# Recognition of a molybdopterin synthase sulfur carrier subunit by a nanobody

The target was the molybdopterin synthase sulfur carrier subunit from Bacillales.

Target sequence: MITLLFFASLKEAVGNGQMSIAYEPITIEQLKRQIEVKYGVNLQNVMVAVNEEYAQENQRLQPGDVIAFIPPVSGG

Starting nanobody, numbered sequentially like the target: QVQLQESGGGLVQPGGSLRLSCAASGSISSFDFLGWYRQAPGKQRELVAAIVLKKLQVYADSVKGRFTISRDNAKNTVYLQMNSLKPEDTAVYYCTAWSRRTGVDYWGQGTQVTVSS

Structure prediction before any mutation:
């Protein structure tokens, strides 16, 4: 099981601040693409933290990971 | 149930400093998102700074290097130190908190910051 957290504008766009998904042996980059397709969102400039530490795009998921999506902080 | 109350806003000249405080009626140590938004007249509310996952600090590009977010868990208070203020920082500043446990967004009533000569 993987826990996904969405903050701020991403929470509003996805419609939930928290969800669980089945574990898959994929990278953060691949996970971002899956979420973009499923929810119609753009995650290109979104920062990702895994278990409370910033993560790299090529980092692979592990069972039990908590993955947080932190939107770019820019003015309108 | 947590209540948030901002203070520290006011009128300040360009280049000046203010420190905003957000006092919570309960513990803030468990929140996954503690942050400050601002809204200027005719504009959308924008995120200014946040503490995410208890320790990761995030800042809008327009305030990086000038604003610092911090917290004091013992006092259940979140702070925004605003230095080198500019007229474009004029807005109502709102404190907000969110936790995965409850899923509830908490908001303060806002405090006005006006930067004018």
């Amino acid at each position: 099981m993987i826990t996904l957290l969405f903050f701020a504008s991403l929470k509003e766009a996805v419609g939930n601040g928290q969800m669980s998904i089945a574990y898959e042996p994929i990278t953060i980059e691949q996970l971002k693409r899956q979420i973009e397709v499923k929810y119609g969102v753009n995650l290109q400039n979104v920062m990702v933290a895994v278990n409370e530490e910033y993560a790299q795009e090529n980092q692979r998921l592990q069972p039990g990971d908590v993955i947080a999506f932190i939107p770019p902080v820019s003015g309108g | 149930q947590v209540q948030l109350q901002e203070s520290g806003g006011g009128l300040v000249q360009p280049g000046g400093s203010l420190r905003l405080s957000c006092a919570a009626s309960g513990s803030i140590s468990s929140f996954d998102f503690l942050g400050w938004y601002r809204q200027a007249p005719g504009k959308q509310r924008e995120l200014v700074a946040a503490i995410v996952l208890k320790k990761l600090q995030v800042y809008a590009d327009s305030v990086k290097g000038r604003f610092t977010i911090s917290r004091d868990n013992a006092k259940n208070t979140v702070y925004l130190q605003m230095n080198s203020l500019k007229p474009e920082d004029t807005a109502v500043y709102y404190c907000t908190a969110w936790s995965r446990r409850t899923g509830v967004d908490y908001w303060g009533q806002g405090t006005q910051v006006t930067v004018s000569s």

No experimental measurements were used, and all structures and binding effects are computational predictions.

## 1. V58->A

The first mutation, V58->A, shortened a CDR2 side chain that rested against target V73. The predicted consequence for binding was no net effect, and the starting sequence remained the working design.

A58 only grazed target Y54, and the backbone hydrogen bond between binder D61 and target V73 disappeared. The contacts do not explain why these losses cost so little.

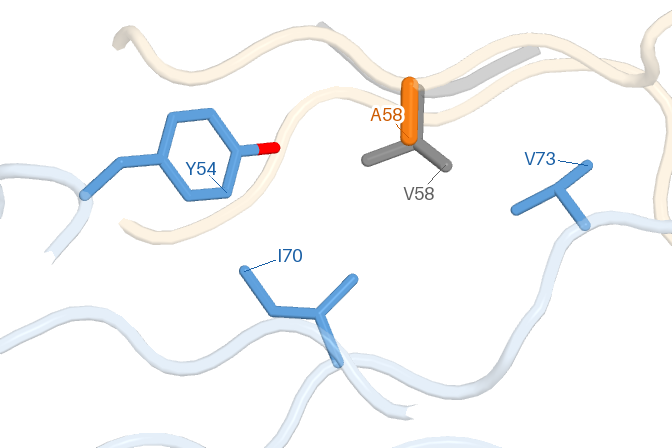
V58->A near target Y54, I70 and V73, with the old side chain gray, the new one orange and target residues blue. Each close-up shows one of several predicted models, with close polar atoms joined by dashes; the text counts only contacts that most of the models share.

## 2. V58->I

V58->I added a carbon to the same valine beside target V73. Predicted engagement of the target intensified, and this mutant became the working design.

I58 kept the contact with V73 and also reached target I70, although binder A60 lost touch with V73. The longer branched side chain probably filled nonpolar space that valine had left open.

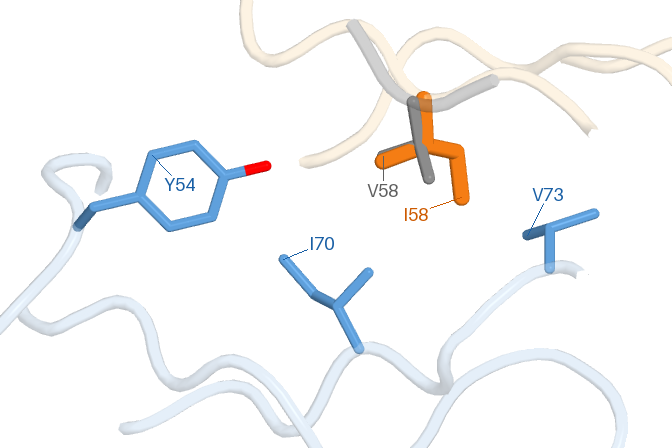
V58->I with target Y54, I70 and V73.

## 3. V52->F

Binder V52, in CDR2, lay against F7 and I70 on the target's strands. The computed verdict on V52->F was greatly reduced binding, and valine was retained.

The mutant could not be placed reliably on the target. A plausible inference is that the space between these hydrophobic residues was too tight for an aromatic ring.

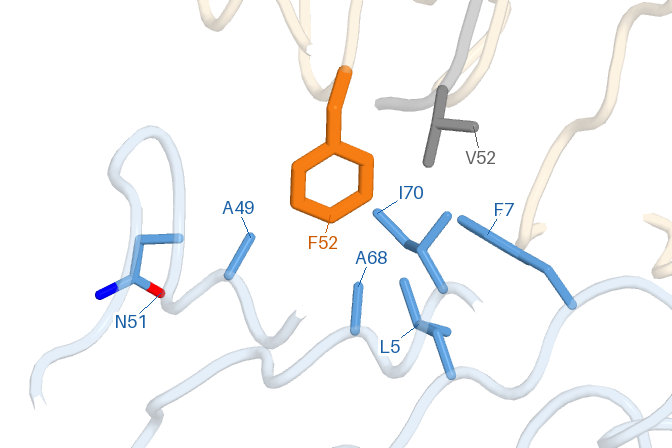
V52->F among target L5, F7, A49, N51, A68 and I70.

## 4. D105->T

D105->T removed the charge from a CDR3 residue that formed a salt bridge with K11, on a target helix. This mutant was predicted to be an impaired binder and was set aside.

T105 still made a hydrogen bond to K11. A neutral hydroxyl can accept such a bond, but it apparently could not replace the attraction between a carboxylate and the positive lysine.

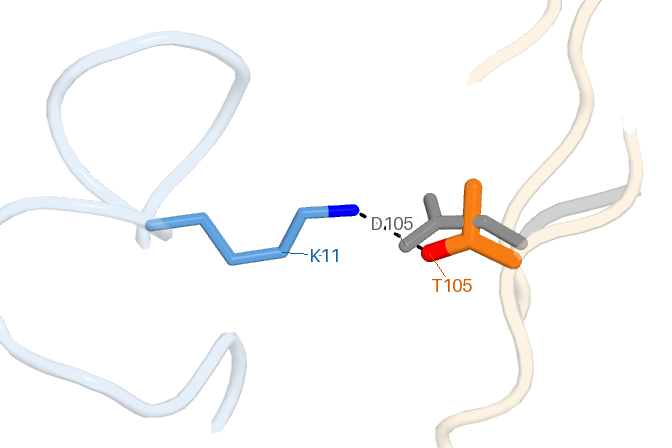
D105->T beside target K11.

## 5. F33->T

In CDR1, F33->T put a small polar residue in place of a ring that contacted target F7. Predicted affinity declined steeply from that of the working design, which kept F33.

No dependable binding arrangement emerged. Threonine has much less nonpolar surface than phenylalanine, so it probably could not provide the same cover for the target's ring.

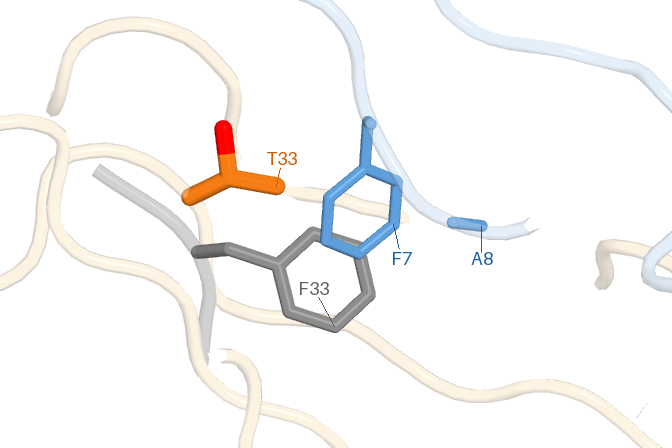
F33->T near target F7 and A8.

## 6. V52->T

V52->T exchanged a methyl group for a hydroxyl in the binder valine that touched target F7 and I70. What followed was a large predicted impairment, and the mutation was discarded.

The position of this mutant on the target was uncertain. Threonine is nearly the shape of valine, so the likely penalty was burial of a polar group among hydrophobic neighbors. Together with V52->F, this suggested a site selective for both size and polarity.

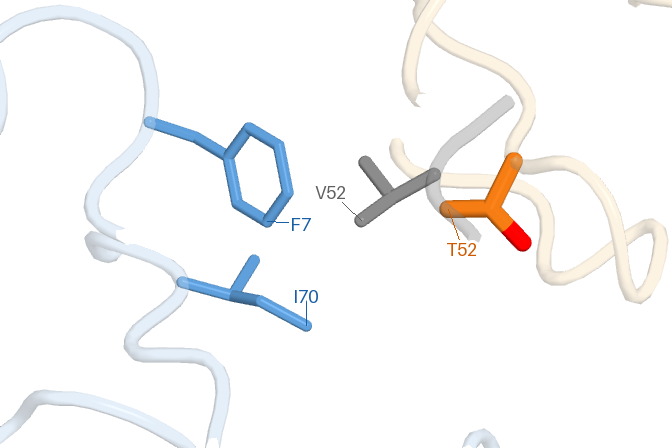
V52->T with target F7 and I70, the mutant overlaid on the earlier design's pose.

## 7. I58->F

I58->F introduced a ring where the binder's isoleucine met target I70 and V73. Modelled engagement waned, so I58 stayed.

F58 touched both residues and added target M47, but contacts were lost elsewhere: binder L53 with target F7, binder S62 with target G75, and the backbone hydrogen bond from binder D61 to target V73. The ring may have nudged the binder out of register. Position 58 seemed to tolerate a small residue, benefit from isoleucine and become crowded with phenylalanine.

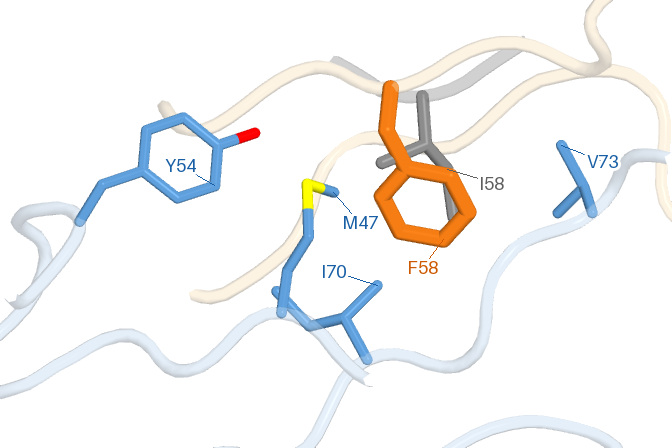
I58->F with target M47, Y54, I70 and V73.

## 8. L56->F

Binder L56, also in CDR2, leaned on target Y54. The verdict on L56->F was improved predicted binding, and the mutation joined I58 in the working design.

F56 spread across target M47, A49, E52, Y54 and I70, while neighboring binder K55 gained a hydrogen bond to the backbone of target E52. There was apparently room here for a broad ring to cover a largely nonpolar patch that leucine had reached only at its edge.

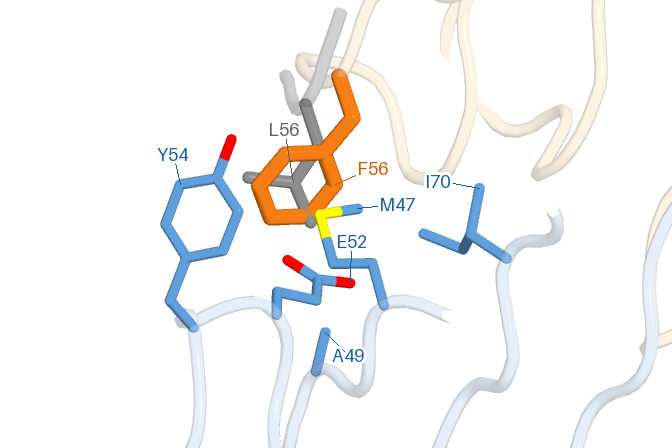
L56->F against target M47, A49, E52, Y54 and I70.

## 9. D105->R

D105->R reversed the charge of the binder aspartate paired with target K11. The calculations marked this mutant as a severely impaired binder, and D105 was kept.

They gave no trustworthy placement for it. Arginine would bring extra bulk and a like charge close to the lysine. The order at this position, with aspartate ahead of threonine and arginine faring worst, was consistent with a need for charge complementarity.

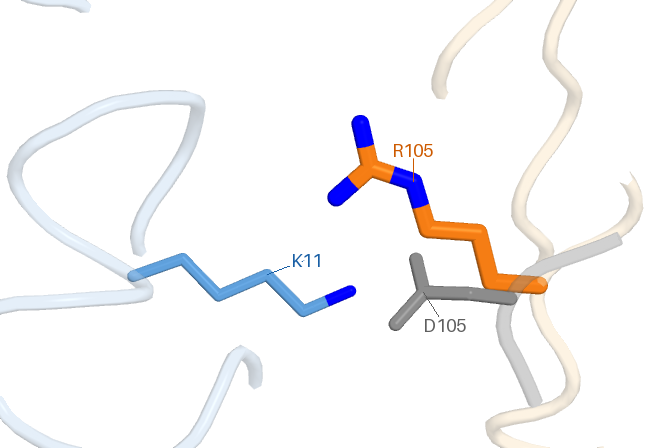
D105->R beside target K11.

## 10. K54->R

K54->R altered a CDR2 lysine that had no persistent contact with the target. Predicted affinity improved over the working design, and R54 was carried forward with F56 and I58.

The arginine formed a salt bridge with E52, in a target loop. Both side chains are positive, so the gain probably came from geometry: the guanidinium group reaches slightly farther and can hydrogen-bond to a carboxylate from several directions.

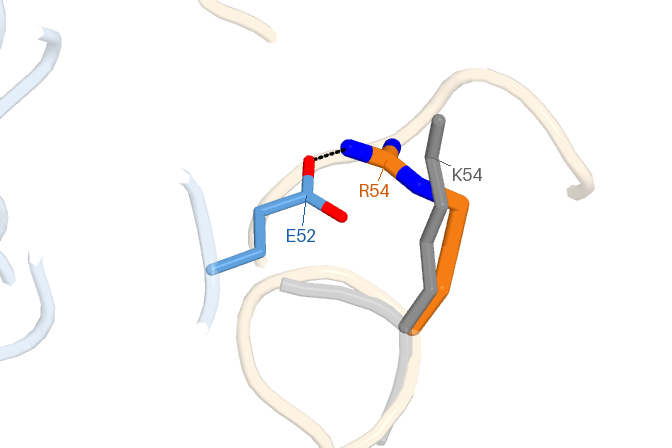
K54->R near target E52.

## 11. W98->L

The binder was next changed by W98->L, at a CDR3 tryptophan that touched target F7 and G17. The expected effect on binding was a large impairment, and the tryptophan was left in place.

The mutant had no well-defined binding mode. Leucine is hydrophobic too, but it probably lacked the breadth to span these residues. A flat indole is well suited to lying over glycine, where no side chain shields the backbone.

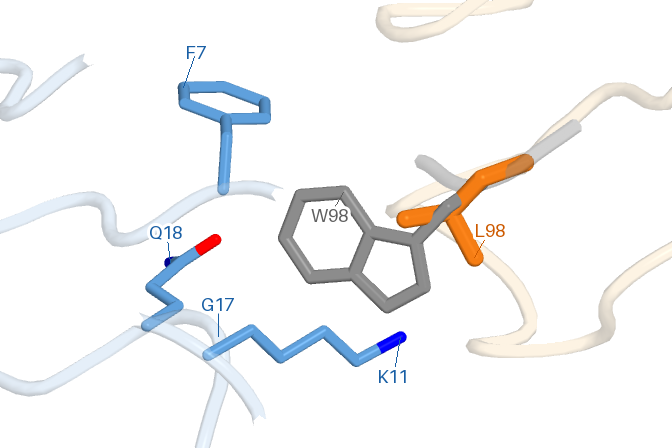
W98->L with target F7, K11, G17 and Q18.

## 12. R54->E

R54->E placed an acid at the binder position that now formed a salt bridge with target E52. Predicted engagement weakened, and the working design retained arginine.

E54 made no lasting contact with the target. Loss of the ion pair was the simplest explanation, perhaps compounded by repulsion between the glutamates. Of the residues tried here, only arginine appeared to combine suitable charge and geometry.

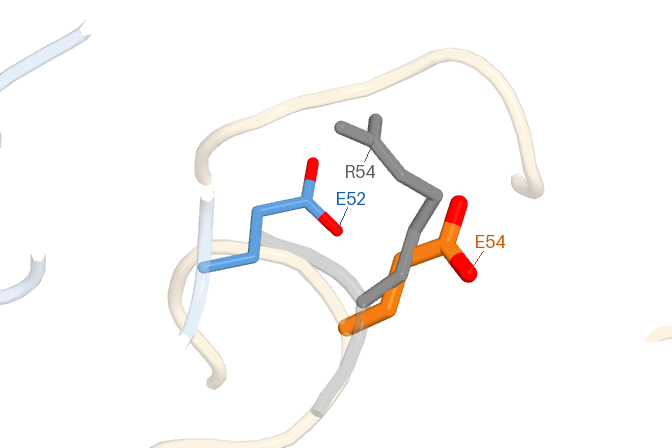
R54->E near target E52.

## 13. Y59->K

Binder Y59, in CDR2, only brushed target V73. The computed verdict on Y59->K was essentially unchanged binding, and the mutation was not adopted.

K59 made the same marginal contact. Tolerance of so large a chemical change suggested that this side chain contributed little to the interface.

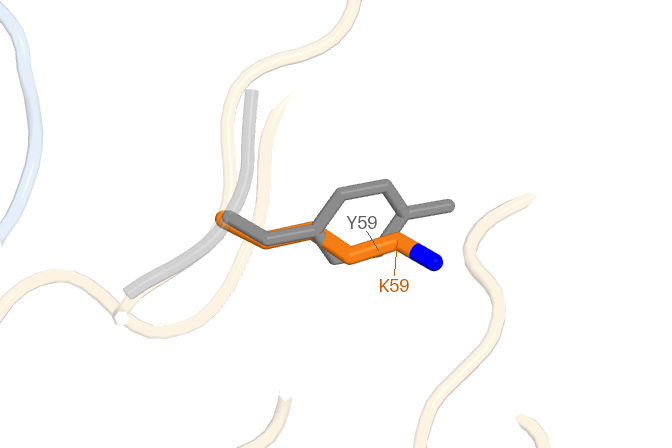
Y59->K, with no target residue close enough to be drawn.

## 14. F33->L

F33->L replaced the CDR1 ring, which in the working design contacted target F7 and A8, with an aliphatic side chain. The result was predicted to be a much poorer binder, so F33 remained.

L33 still touched F7 but no longer A8. Since threonine had also fared badly, the position probably needed the size and flat aromatic face of phenylalanine, and hydrophobicity alone seemed insufficient.

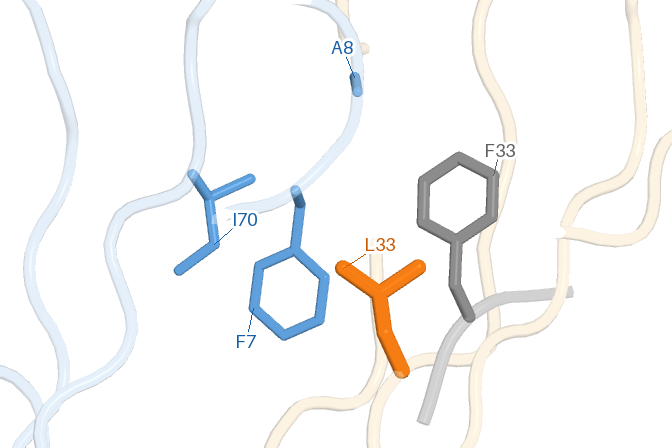
F33->L with target F7, A8 and I70.

## 15. R100->K

Binder R100, in CDR3, lay along the target strand residues L5 and Q18. With R100->K, predicted affinity fell below that of the working design, and arginine was kept.

K100 preserved the contact with L5 but lost Q18. Because the charge was unchanged, the difference probably lay in arginine's length and planar end group, which offer more surface for packing.

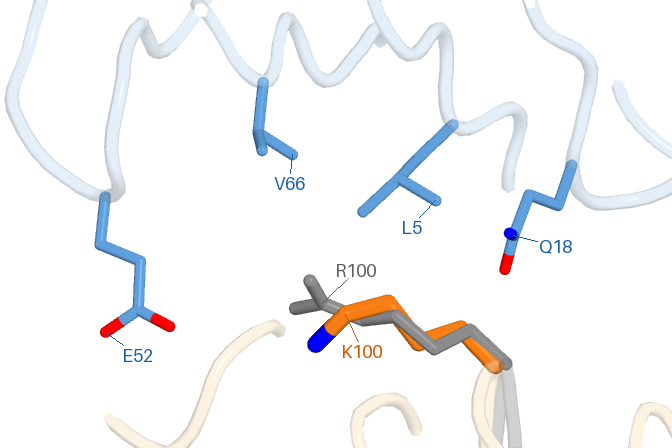
R100->K with target L5, Q18, E52 and V66.

## 16. L53->K

L53->K introduced a positive charge at a CDR2 leucine that contacted target F7 and E52. A large predicted loss of binding followed, and the mutation was rejected.

No reliable complex was obtained. Although the nearby glutamate was a possible partner for lysine, the leucine's nonpolar contact with F7 probably mattered more, and a charged group would be costly to bury there.

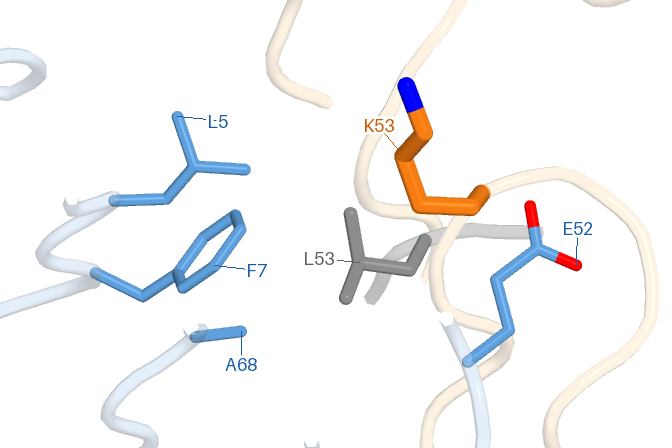
L53->K among target L5, F7, E52 and A68.

## 17. Y59->F

Y59->F removed the hydroxyl from the binder tyrosine that lightly touched target V73. Predicted engagement persisted at about the same level, and the working design kept Y59.

F59 likewise only skimmed V73. In agreement with the lysine mutant, neither the hydroxyl nor the ring seemed important for recognition.

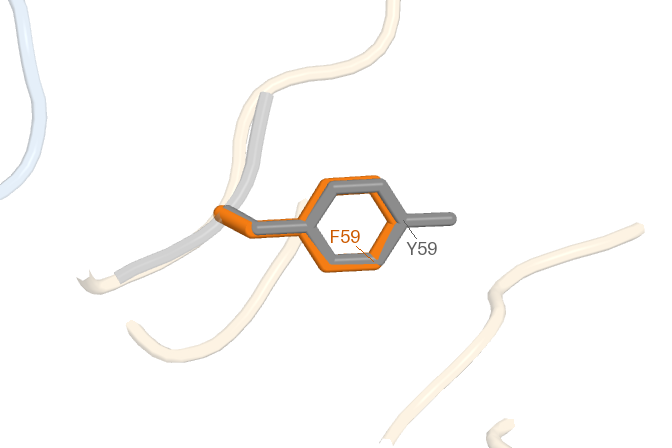
Y59->F, with no target residue near enough to be shown.

## The resulting design

The best design overall carried K54->R + L56->F + V58->I, all in CDR2. It was predicted to bind far better than the starting nanobody, and its interface was modelled with confidence.

Final sequence: QVQLQESGGGLVQPGGSLRLSCAASGSISSFDFLGWYRQAPGKQRELVAAIVLRKFQIYADSVKGRFTISRDNAKNTVYLQMNSLKPEDTAVYYCTAWSRRTGVDYWGQGTQVTVSS

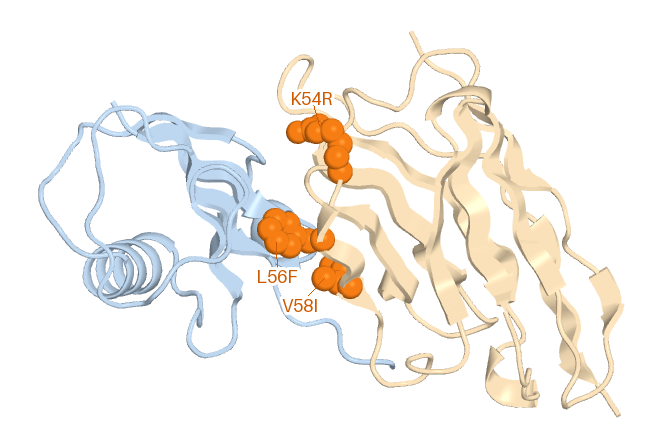
The whole final complex, with the target pale blue, the binder pale orange and the side chains that differ from the start as orange spheres.

## What the target wants from a binder

The predictions favor a close-fitting hydrophobic group around target F7. Binder F33, V52, L53 and W98 all met this residue, as did D32, and every replacement tried at the first four caused a large predicted loss. The preferred side chains were large aromatics at 33 and 98, a small nonpolar residue at 52 and leucine at 53.

On the adjoining surface, the models favor phenylalanine at binder position 56, over target M47, A49, Y54 and I70, and isoleucine at 58, against target I70 and V73. The binder framework also held V73, through the L47 side chain and a backbone hydrogen bond from D61.

Around these patches, the predictions favor complementary charges: binder R54 opposite target E52, and binder D105 opposite target K11. Binder K55 also paired with target E53, though it was never varied. At binder position 100, arginine was preferred to lysine for contact with target L5 and Q18, while position 59 was indifferent to the changes tried.

The binder changes that the predictions disfavor are polar or charged groups at 33, 52 and 53, smaller aliphatic replacements for the rings at 33 and 98, and phenylalanine at 52 or 58. Removing the negative charge facing target K11 was also unfavorable, as was placing a like charge opposite target K11 or E52.